Researcher: The target is the flagellar brake protein YcgR from Vogesella: MTEHTPPRANSPQQAELARFTISSPLEIQQHLRSLAELKQAVTVFSNKGNTFIVTRLWAVDADNDRLVFGLSADENANRHLLASERNVMVSSPAGIKMQFICGPAEEVEYEGRRAVAMAIPDKIIRLQRREFFRINTPPIKQVWCRLPAHPGRMLPLFDISLGGMSLTLAADQHDWLQAGEKLERVEVDLPEAGLLQVGLEVLHVIPVLGLAGHEHYRAGCAFADMNMARESLLQRYITHLERERRALVR

The starting design is a 67-residue minibinder: DDEIFDLLKSEKIAEKFFNFIEELNKKAEDGDDYDDEDLERRQSELRKFFSGMSDEEIELLIYFFFQ

How does it sit?

Modeller: All structures and outcomes here are computed predictions, not measurements. Three binder helices meet the target's strands. Binder F17, F18, F50, F65 and F66 cover a patch around target F45 and V90. Binder L39, Q43 and L46 lie along target residues 52 to 56, while E22 and N25 hydrogen-bond to target S92.

Researcher: What is your verdict on F to A at position 65 with Q to R at 67: help, hindrance or neither?

Modeller: A large predicted hindrance. Binder F65 packs against target F45, V88, V90 and Q99. Alanine offers only a backbone hydrogen bond to target K97, in a different pose. Position 67 goes from grazing target R86 to grazing Q13. I suspect the lost ring, but the changes come together.

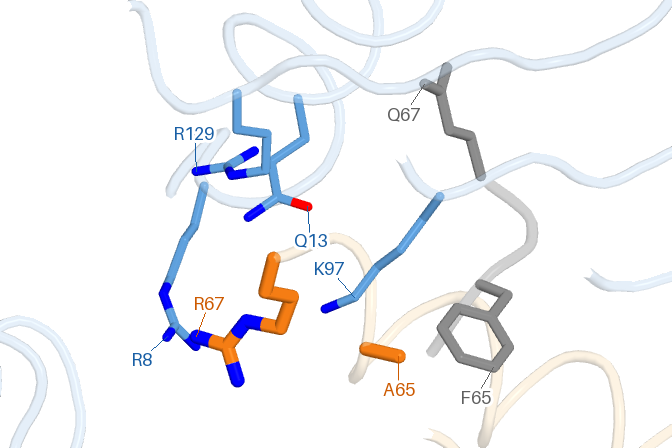
F to A at 65 and Q to R at 67 near target Q13 and K97, with old side chains gray, new ones orange and target residues blue. Dashes in these pictures mark polar contacts in a single prediction; only those that persist from model to model count as bonds in the text.

Researcher: Is F to Y at position 18 worth synthesizing for tighter binding?

Modeller: No, predicted binding is far worse. The ring still rests on target V90 and K97 and adds a hydrogen bond to Q99. But the pose shifts, and binder E22 loses its bond to target S92, as does binder D38 its salt bridge to target R56. Those losses may outweigh the gain.

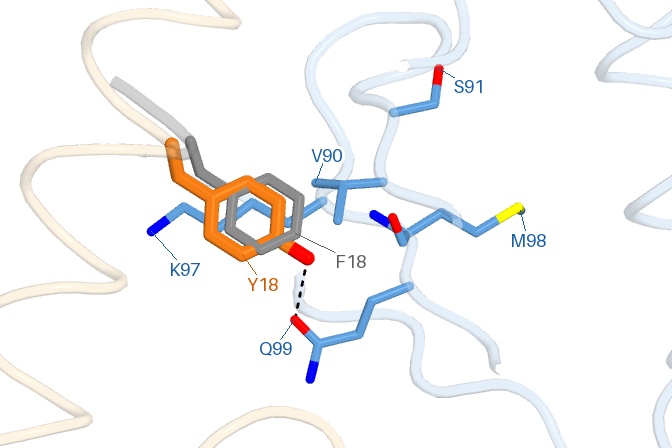
F to Y at 18, with target V90, K97 and Q99.

Researcher: Would K to Q at position 27 compromise the binder's hold?

Modeller: Unlikely; the modelled hold tightens, and this becomes the incumbent. Neither residue touches the target steadily, so contacts don't explain the gain from removing this charge.

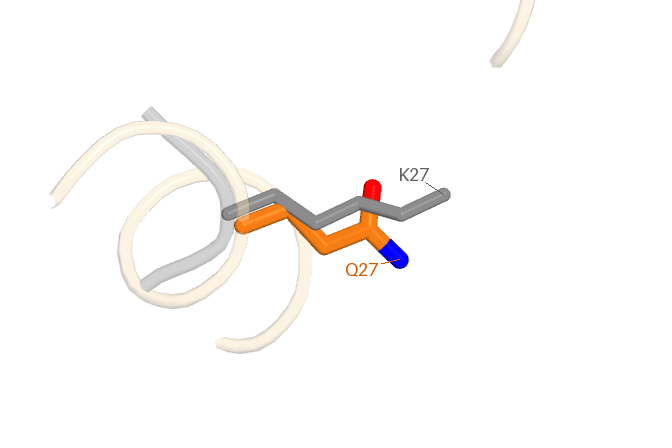
K to Q at 27, with no target residue close enough to draw.

Researcher: After N to D at position 25 and F to L at 49, does it bind more or less avidly?

Modeller: Far less avidly, by prediction, with no reliable pose. Binder N25 hydrogen-bonds to the backbone of target S92, and aspartate lacks its donor group. Binder F49 has no steady target contact but might support the fold. Either change could be responsible.

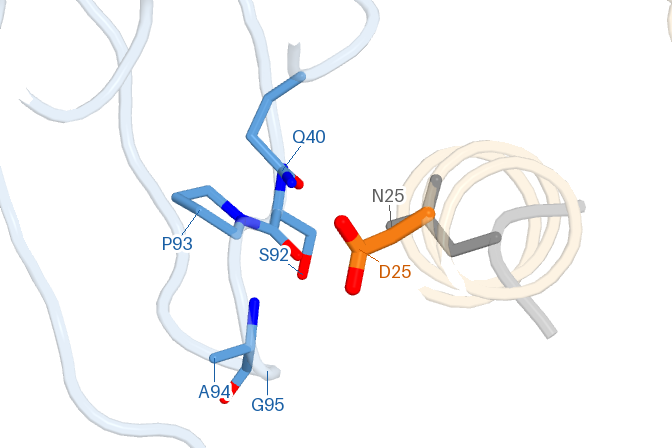
N to D at 25, with target Q40 and S92 to G95.

Researcher: I'm tempted to drop I to M at position 62. Would I miss a better binder?

Modeller: Yes, it is predicted to bind better and becomes the incumbent. Isoleucine makes no lasting contact, whereas methionine reaches target F45 and G49. Its longer, flexible chain plausibly extends the hydrophobic patch, although binder F17 loses touch with target T43.

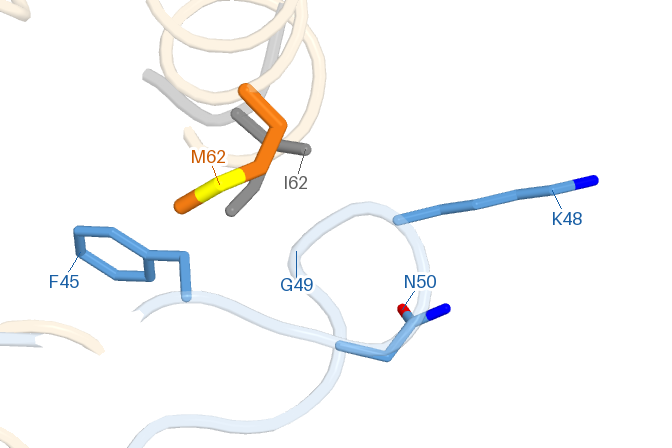
I to M at 62, with target F45, K48, G49 and N50.

Researcher: How do you judge F to Y at position 18 together with G to S at 31?

Modeller: A predicted help, and both enter the incumbent. Tyrosine again keeps the packing on target V90 and K97 and bonds to Q99. Position 31, in a loop, stays off the target. Binder F17 regains target T43, and binder I21 now meets target S91 and S92. Tyrosine fared badly before, so context seems to matter, but Q27, M62 and S31 all differ from that variant, and no single change gets the credit.

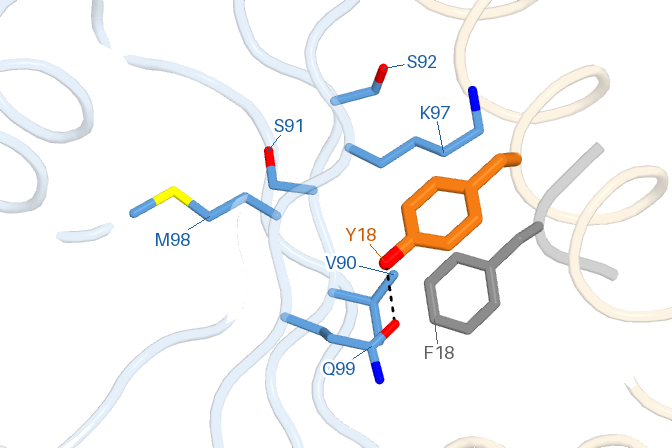
F to Y at 18, with target V90 to S92 and K97 to Q99.

Researcher: Is I to K at position 21 with F to W at 66 worth making?

Modeller: No, expected binding is much worse, and no convincing pose emerges. In the incumbent, binder I21 lies against target S91 and S92, and binder F66 fits among target F45, K48, G49, R86 and V88. Burying a charge or enlarging a fitted ring could each be costly; this pair can't separate them.

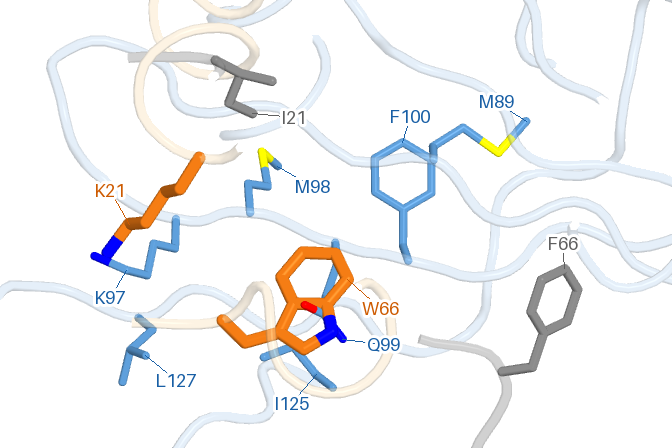
I to K at 21 and F to W at 66, with target M89, K97 to F100, I125 and L127.

Researcher: Would L to I at position 46 loosen the hold?

Modeller: Unlikely; the predicted hold stays about the same, so the incumbent stands. Both isomers pack against target F52, which may explain the tolerance. The pose shifts, with binder L7 gaining a backbone bond to target Q13 and binder F17 leaving target T43.

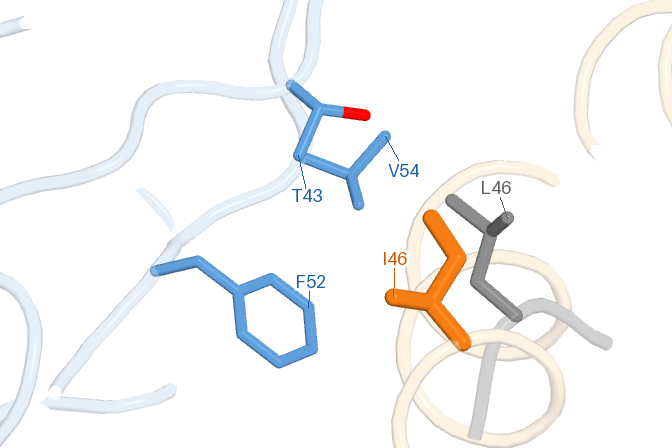
L to I at 46, with target T43, F52 and V54.

Researcher: With F to S at position 65, is binding more or less avid?

Modeller: Much less, in the model. Packing on target F45, V88, V90 and Q99 gives way to a backbone bond to Q99. The binder shifts, E22 loses target S92, and new contacts elsewhere don't compensate. A small polar side chain presumably leaves the patch uncovered.

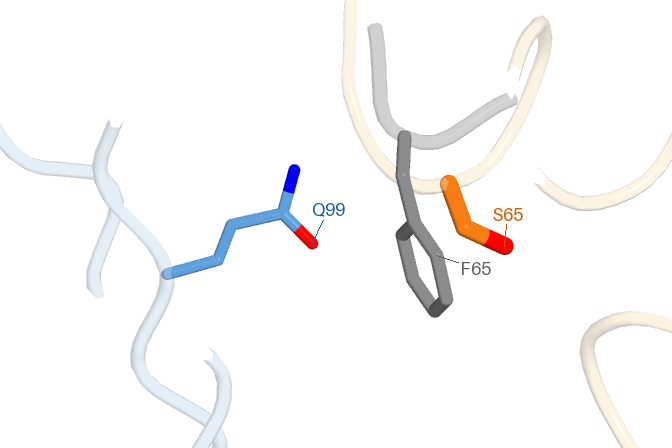
F to S at 65, with target Q99.

Researcher: Would dropping L to A at position 7 cost me a better binder?

Modeller: No, computed binding is about the same, and leucine stays. In the incumbent it touches target G210 and H216. Alanine instead meets target Q13, adding a backbone bond, while the shifted pose brings binder A14 and F64 onto target F133. The exchanges may cancel.

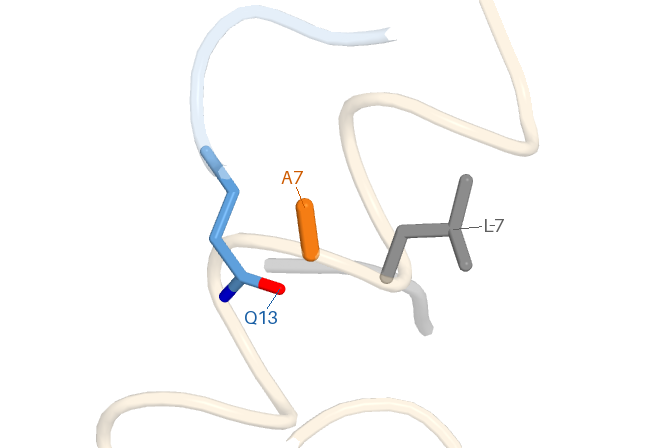
L to A at 7, with target Q13.

Researcher: Is E to D at position 59 a help or a hindrance?

Modeller: Neither, by prediction, so the incumbent stays. The pose shifts, but the charge is preserved and neither side chain engages the target steadily.

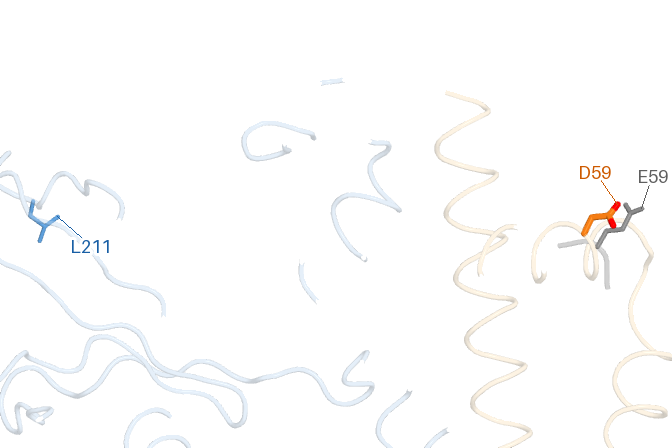
E to D at 59, with target L211.

Researcher: Does F to Y at position 64 merit synthesis?

Modeller: Probably not; predicted binding looks unchanged, and phenylalanine stays. It only brushes target Q99, while tyrosine leans on target L17 in a shifted pose. This position seems peripheral.

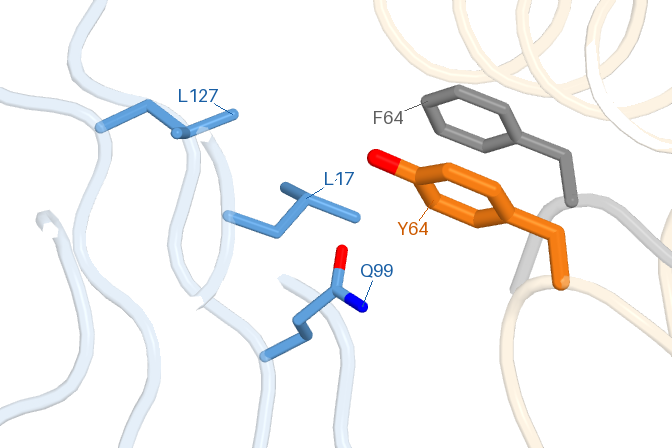
F to Y at 64, with target L17, Q99 and L127.

Researcher: Would F to M at position 65 compromise the hold?

Modeller: Yes, severely, in the prediction. Methionine keeps target F45 and makes a backbone bond to Q99, but gives up V88 and V90. The pose shifts, and binder I21 and E22 lose their packing and hydrogen bond, respectively, at target S92. Hydrophobicity alone seems insufficient; every replacement here lacks the broad, flat ring.

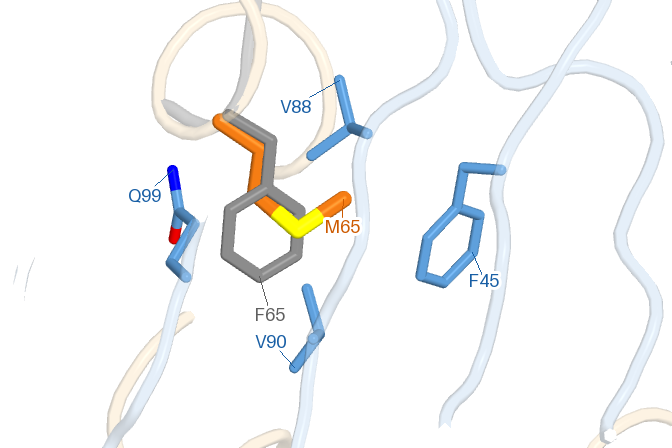
F to M at 65, with target F45, V88, V90 and Q99.

Researcher: After F to Y at position 17, does it bind more or less avidly?

Modeller: Neither, as modelled, so the incumbent remains. The ring keeps target F45 and V90, and packing on T43 becomes a hydrogen bond. The pose shifts and binder F65 loses target V88, perhaps offsetting that bond.

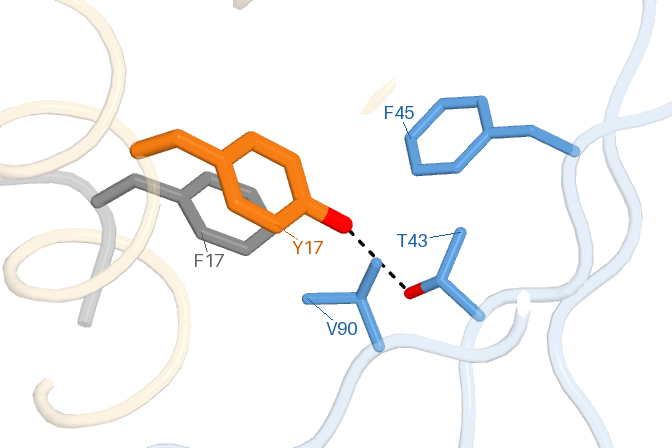
F to Y at 17, with target T43, F45 and V90.

Researcher: If I leave out I to L at position 4, do I miss anything?

Modeller: No, expected binding is about the same, and isoleucine stays. It touches target H216 and leucine doesn't, which suggests that contact contributes little.

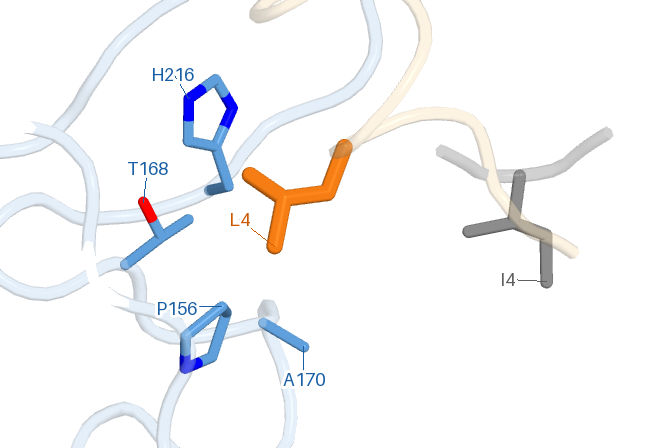
I to L at 4, with target P156, T168, A170 and H216.

Researcher: Which design is best overall?

Modeller: The incumbent, carrying Y18, Q27, S31 and M62. It has a confident modelled interface and is predicted to bind far better than the start: DDEIFDLLKSEKIAEKFYNFIEELNKQAEDSDDYDDEDLERRQSELRKFFSGMSDEEIELLMYFFFQ

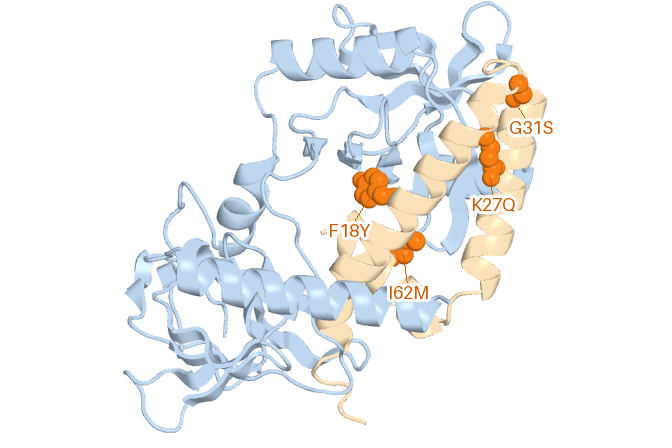
The final complex, with the target pale blue, the binder pale orange and the changed side chains as orange spheres.

Researcher: What does this target want from a binder?

Modeller: The predictions favor broad hydrophobic cover over target F45, V88 and V90: phenylalanine at binder 65, methionine at 62, and phenylalanine or tyrosine at 17. Binder F50 and F66 complete that cover, though neither is varied alone. Position 18 carries a ring against target V90 and K97, with tyrosine favored only in the later background.

Beside target F52, binder 46 accepts leucine or isoleucine. The best model also keeps binder Q43 bonded to the target backbone at F52 and V54, salt bridges from binder D38 and R47 to target R56 and D74, and binder I21, E22 and N25 at target S92. Away from the interface, glutamine is favored over lysine at binder 27, while 4, 7, 59 and 64 tolerate the changes tried.

The predictions argue against giving up the ring at 65, against pairing D25 with L49 or K21 with W66, and against assuming that an added hydrogen bond improves binding when the surrounding contacts shift.